Editing a minibinder against a chorismate mutase domain-containing protein

We start with a helical minibinder of 84 residues, which lays its fourth helix and its tail across the target, a chorismate mutase domain-containing protein from Actinomycetota.

Here is the target: MAGTTMNDDPLIRQLRQQISDTDRAIVDSLNARLRLVARLKSYKESRGIGFVDPEREEWMLQYLQRANRGPLSTEGLKELFEEILDLTKREVARGENVS

And here is the starting binder: STLREDLREFLRVTRRLLSGNPAAVAVLDEALRELDASGTEDSEELAAAYGSVRKRLAAAVSDDEFAIAYAAEEGILGPFLPYN

A model of the two together, with the target as the first chain:
Amino acid sequence: MAGTTMNDDPLIRQLRQQISDTDRAIVDSLNARLRLVARLKSYKESRGIGFVDPEREEWMLQYLQRANRGPLSTEGLKELFEEILDLTKREVARGENVS
Amino acid sequence: STLREDLREFLRVTRRLLSGNPAAVAVLDEALRELDASGTEDSEELAAAYGSVRKRLAAAVSDDEFAIAYAAEEGILGPFLPYN
């Protein structure tokens, strides 16, 4: 290329835009999940129903691992999903404390 | 309905859905016999029994069959599952 190299590669621009759009979709999905979990928590609390299920999160992870078709690794999915669950607990608790 | 009744219904429905897998049927039939024999309504005892079923079933099923069992669990035991 003569003189100056610019970010004028159409493929690079397209891929960067698609990554950006994907990032927003990820955030939207996390927010949707938080709203659903908060609604479900509120509904179950109103009914006073509970089940002792200490292995539920591992069971959910097994389901997701079996459904995963990559390229996300088994290990990467575990790390991410456990963080999503931990975050969900904190964010739902925060929403209950915000007046 | 009670947790025991819903657990029994989950086992019955899943057995029907997985009827083409003899190993899964064997796990579910044993679980049904144990549940029916026990008569317990204690949530901790039921949770422990169910945890055992989950492990044995996971070892006996394909990924597609696991997804079937997972969906049946959500549909039948959903009110009793954690909300996270």

The binder's Phe66 and Tyr70 rest against target Trp59 and Tyr63. Around them, binder Asp63 pairs with target Arg66, and binder Glu73 and Glu74 pair with target Arg56. In the tail, Tyr83 lies on target Leu40 and Lys41.

Every structure and effect here is computed, not measured. We compare each variant with the baseline, the best design up to that point.

1. Variant Arg54His is predicted to preserve affinity. Arg54, on the binder's third helix, forms a salt bridge with target Asp53 but also sits near the like charge of target Arg56. Histidine gives up both and stays against target Trp59, so loss and relief may roughly cancel. The baseline keeps arginine.

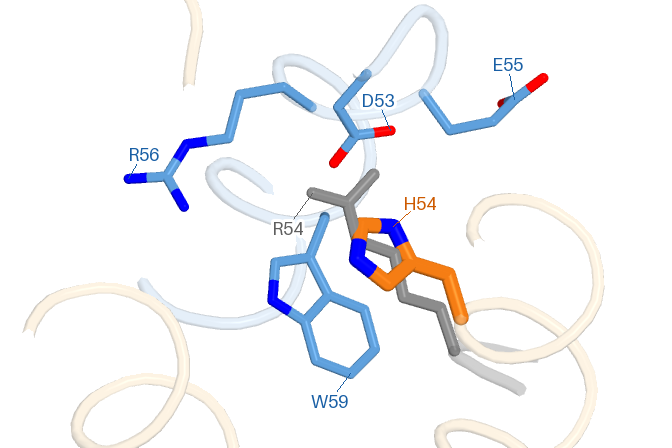
Arg54His is shown with the old side chain in gray, the new one in orange, and target Asp53, Glu55, Arg56 and Trp59 in blue. Throughout, dashed lines are the polar contacts of just the one model drawn; the text counts only contacts that most of the models share.

2. Following Asp63Glu/Phe66Trp/Glu74Met/Tyr83Glu, the binder is expected to bind far less tightly. No reliable placement emerges, so we can reason only from the old contacts. Methionine cannot keep the salt bridge to target Arg56, and glutamate takes a ring away from target Leu40, but we cannot blame any one edit.

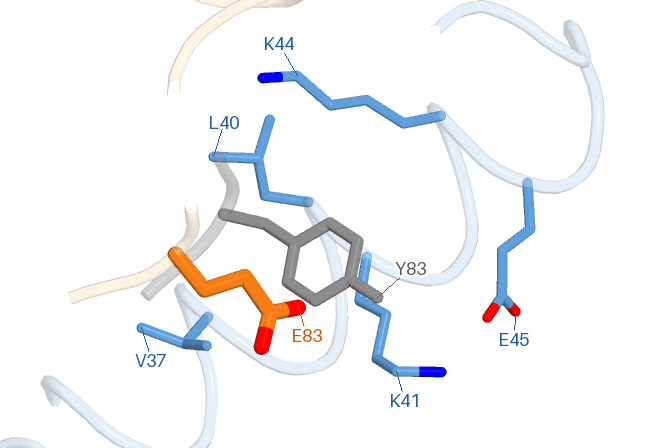
Tyr83Glu is overlaid on the baseline pose, beside target Val37, Leu40, Lys41, Lys44 and Glu45.

3. When you put Phe66Ser into the binder, predicted affinity falls sharply. The phenylalanine touches target Trp59, Gln62, Tyr63 and Arg66, and with serine the binder's position becomes uncertain. A small polar side chain presumably cannot cover this largely aromatic patch.

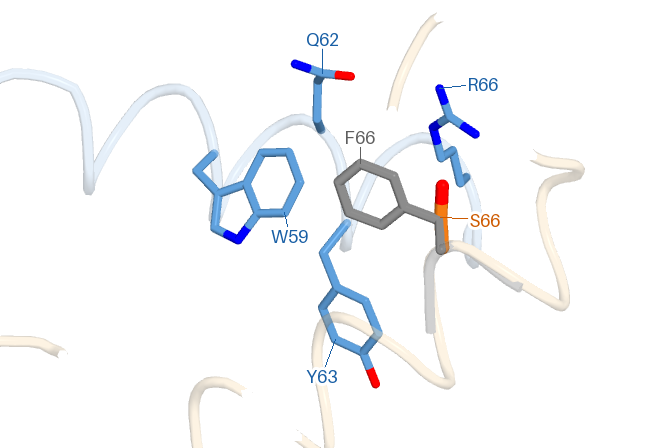
Phe66Ser is overlaid on the baseline pose, with target Trp59, Gln62, Tyr63 and Arg66.

4. Per the model, Gly51Ala/Tyr70Ile/Tyr83Arg/Asn84Met probably lowers affinity a great deal. The new contacts cannot be read with confidence. Two interface rings disappear, along with the side chain that hydrogen-bonds to target Glu57, and a positive charge arrives near target Lys41. Any of these could contribute.

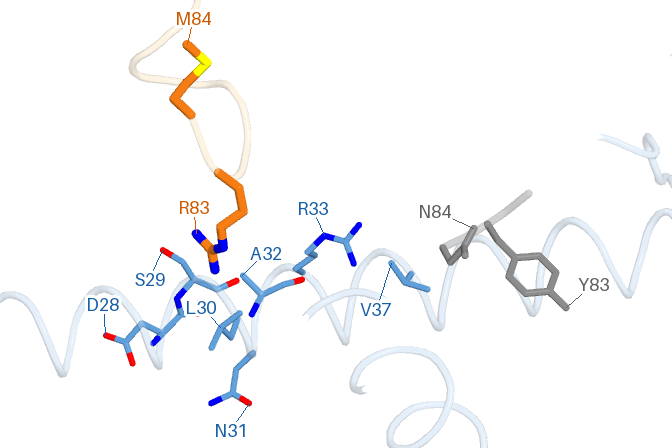
Tyr83Arg and Asn84Met are overlaid on the baseline pose, with target Asp28 through Arg33 and Val37.

5. Variant Tyr83Trp is predicted to enhance affinity. The larger ring keeps target Leu40 and Lys41 and also reaches target Val37 and Lys89, probably burying more nonpolar surface. Next door, binder Asn84 trades its hydrogen bond with target Glu57 for bonds to target Arg33 and the backbone of target Leu85. We carry this edit forward.

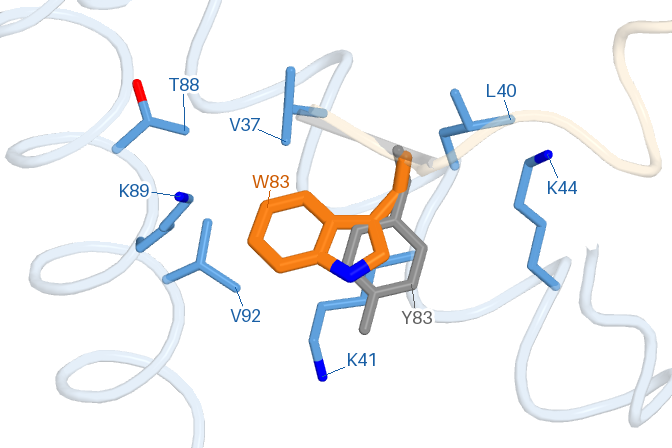
Tyr83Trp appears among target residues including Val37, Leu40, Lys41 and Lys89.

6. Following Pro79Asp, the binder is expected to bind more tightly. The proline, late in the fourth helix, only grazes target Lys44 and Ile49, whereas aspartate settles against that isoleucine. An acid may suit the nearby positive charges, or removing proline may ease the helix, though no new salt bridge appears. This edit joins the baseline.

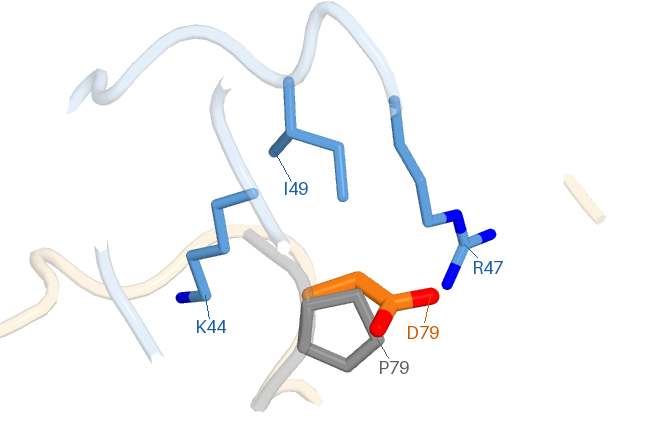
Pro79Asp is shown beside target Lys44, Arg47 and Ile49.

7. When you put Ser43Ala into the binder, predicted affinity holds. This third-helix serine just brushes target Val52, and alanine just brushes target Phe51, so little seems to be at stake on this edge. The baseline stays as it is.

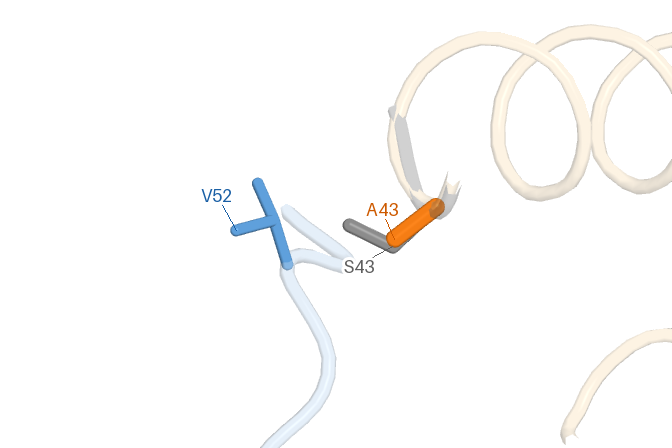
Ser43Ala is shown near target Val52.

8. Per the model, Tyr70Leu probably lowers affinity steeply. Tyrosine hydrogen-bonds to target Arg56 and nestles among target Trp59, Met60 and Tyr63. With leucine, the binder finds no dependable placement, which suggests that hydrophobicity cannot stand in for the ring, the hydroxyl or both.

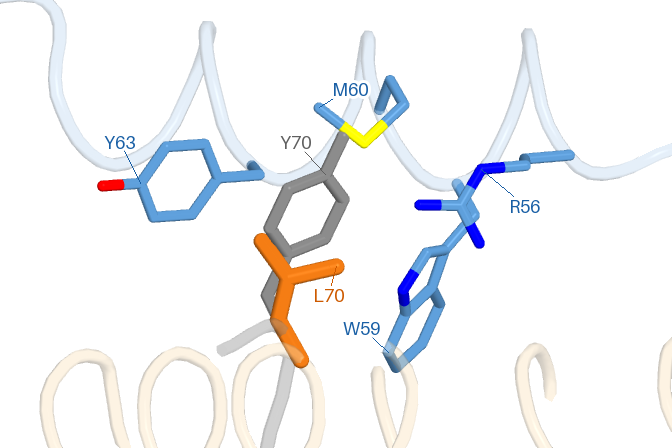
Tyr70Leu appears with target Arg56, Trp59, Met60 and Tyr63.

9. Variant Ala47Trp/Arg54Glu/Glu73Ile/Glu74Trp is predicted to be strongly affinity-lowering. It removes both acids that pair with target Arg56 and puts a negative charge beside target Asp53. Spoiled charge pairing is a plausible cause, but the complex is too uncertain to inspect and the edits cannot be separated.

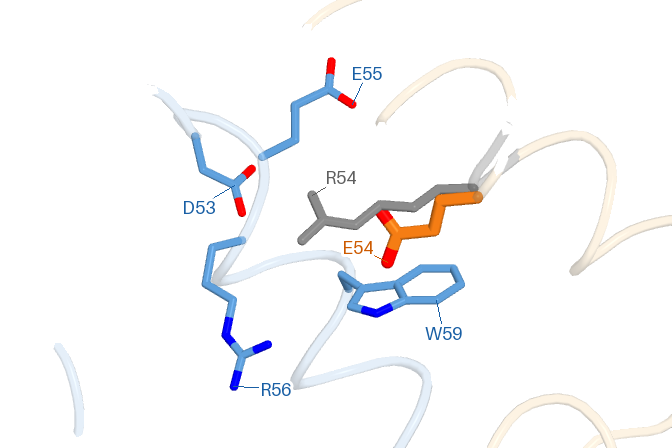
Arg54Glu is overlaid on the baseline pose, near target Asp53, Glu55, Arg56 and Trp59.

10. Following Glu73Asp, the binder is expected to bind far less tightly. The shorter acid keeps both the salt bridge to target Arg56 and the hydrogen bond to target Trp59. Binder Tyr70, however, loses its hydrogen bond and packing with that arginine. Glutamate's reach may hold the arginine where the tyrosine can meet it.

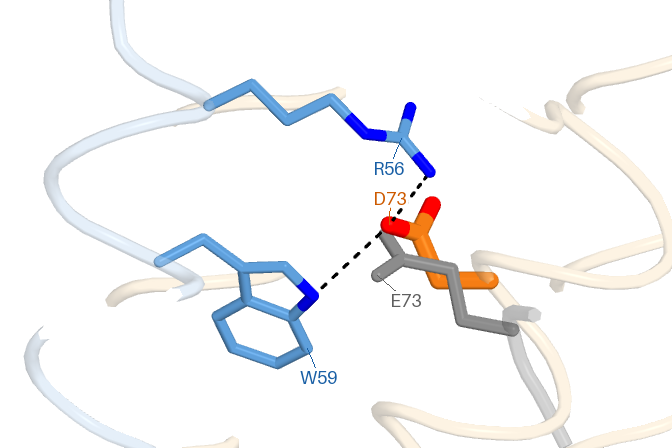
Glu73Asp is shown with target Arg56 and Trp59.

11. When you put Phe66Tyr into the binder, predicted affinity falls. The ring keeps its neighbors and adds a hydrogen bond to the backbone of target Trp59, so the contacts don't explain the drop. Perhaps burying a hydroxyl costs more than the bond repays.

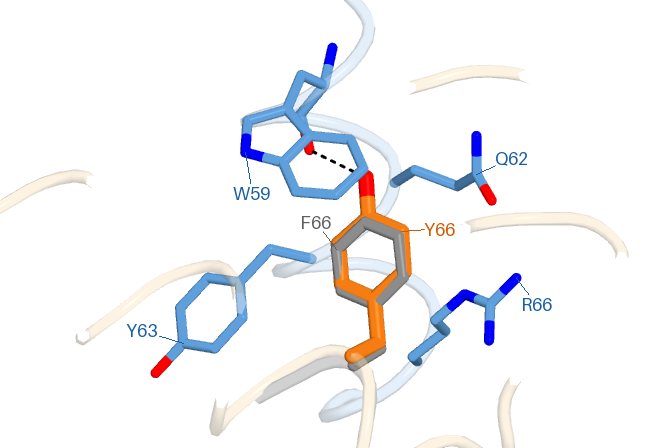
Phe66Tyr appears among target Trp59, Gln62, Tyr63 and Arg66.

12. Per the model, Arg54Met probably lowers affinity by a wide margin. Methionine stays on target Trp59 and loses the salt bridge to target Asp53, but so does histidine, harmlessly, in the starting design. The difference may lie in the surroundings: here binder Glu73 loses its hydrogen bond to target Trp59, and binder Asn84 loses one to target Arg33.

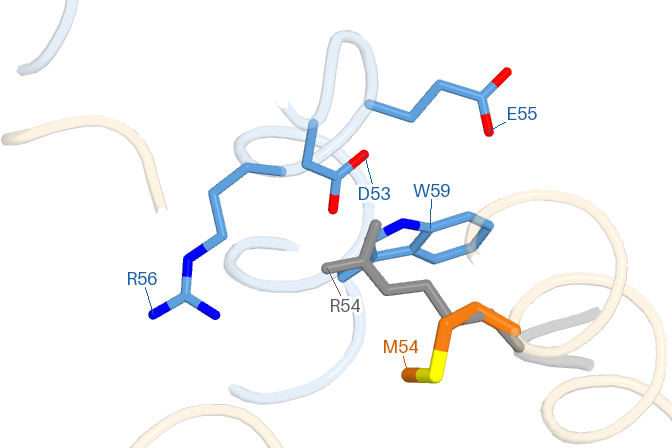
Arg54Met is shown beside target Asp53, Glu55, Arg56 and Trp59.

13. Variant Gly78Asp is predicted to lower affinity. The backbone hydrogen bond to target Lys44 survives, and the mixed gains and losses elsewhere offer no clear explanation. Glycine may simply suit the backbone shape near the end of the fourth helix.

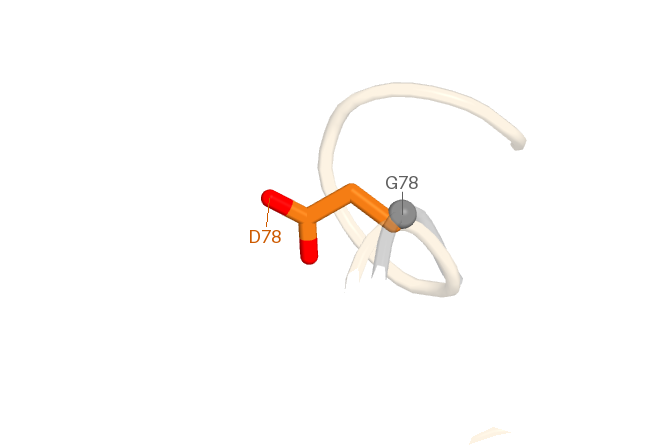
Gly78Asp is shown with no target residue close enough to draw.

14. Following Trp83Leu, the binder is expected to bind much less tightly. Leucine still touches target Leu40 and Lys41 but falls short of target Val37 and Lys89, and binder Asn84 loses its hydrogen bonds to target Arg33. A broad ring seems to help seat the tail.

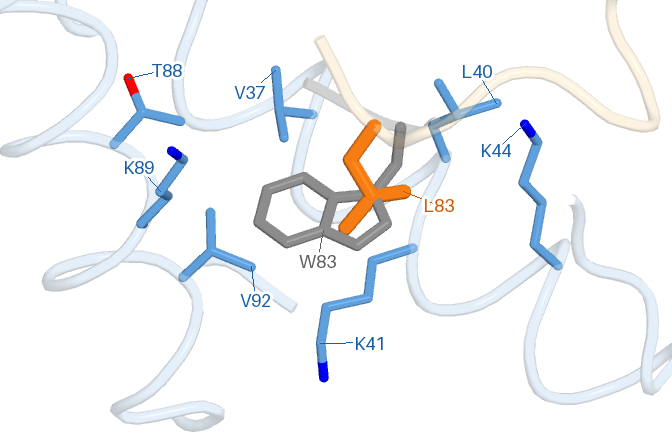
Trp83Leu appears among target residues including Val37, Leu40, Lys41 and Lys89.

15. When you put Ser43Ala/Tyr50Leu/Ala71Phe/Gly75Arg into the binder, predicted affinity rises. Binder positions 50, 71 and 75 begin without lasting target contacts. Now Phe71, on the fourth helix, lies against target Tyr63, Leu50 skims target Phe51 and Asp53, and Arg75 stays uninvolved. Ala43 remains marginal and is neutral by itself. The new ring is a tempting explanation, but no variant isolates it. All four edits enter the baseline.

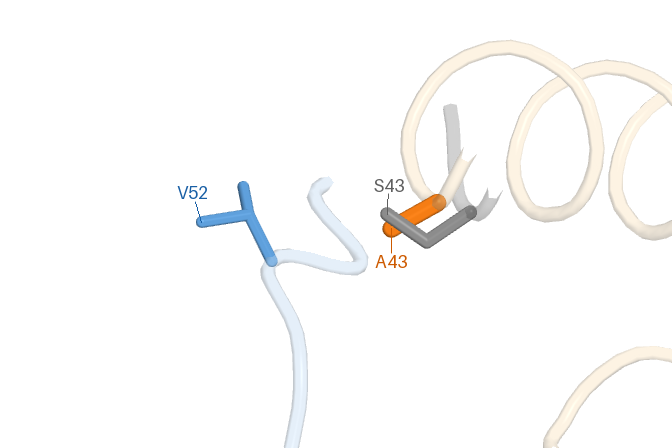
Ser43Ala, one of this variant's edits, is shown near target Val52.

16. Per the model, Leu50Gly probably lowers affinity greatly. The light touch on target Phe51 and Asp53 goes, as does a backbone hydrogen bond between binder Phe80 and target Phe51, and binder Asn84 shifts back toward target Glu57. Since both tyrosine and leucine serve here with little target contact, their bulk may brace the binder, while glycine may loosen its third helix. We keep leucine.

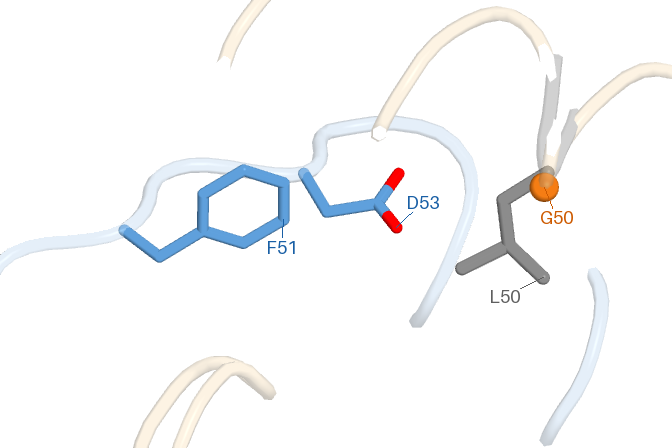
Leu50Gly is shown with target Phe51 and Asp53.

The best design overall carries Ser43Ala/Tyr50Leu/Ala71Phe/Gly75Arg/Pro79Asp/Tyr83Trp. Its interface is modelled with confidence, and it is predicted to bind far better than the starting design.

Here is its sequence: STLREDLREFLRVTRRLLSGNPAAVAVLDEALRELDASGTEDAEELAAALGSVRKRLAAAVSDDEFAIAYFAEERILGDFLPWN

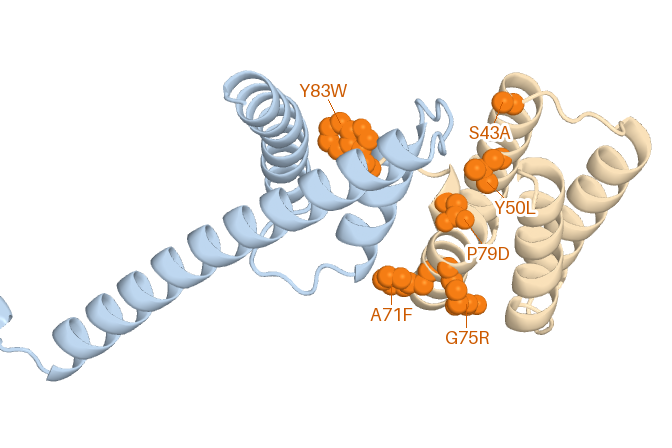
The whole final complex shows the target in pale blue and the binder in pale orange, with side chains that differ from the start as orange spheres.

So what does this target want from a binder? The predictions favor aromatic rings over target Trp59 and Tyr63: phenylalanine at binder position 66, tyrosine at 70 and possibly phenylalanine at 71. Beside them, they favor the full reach of glutamate at 73, facing target Arg56. Binder Glu74 and Asp63 supply further salt bridges, though neither is tested alone.

Toward the tail, the predictions favor glycine at 78, aspartate over proline at 79, and tryptophan at 83, spanning target Val37, Leu40, Lys41 and Lys89. On the third helix, they favor a substantial side chain at 50, and arginine or histidine at 54.

They argue against replacing the binder's rings at 66, 70 and 83 with smaller side chains, and against glycine at 50 or methionine at 54. Even conservative edits deserve caution, since Phe66Tyr and Glu73Asp keep their main partners and still lose predicted affinity.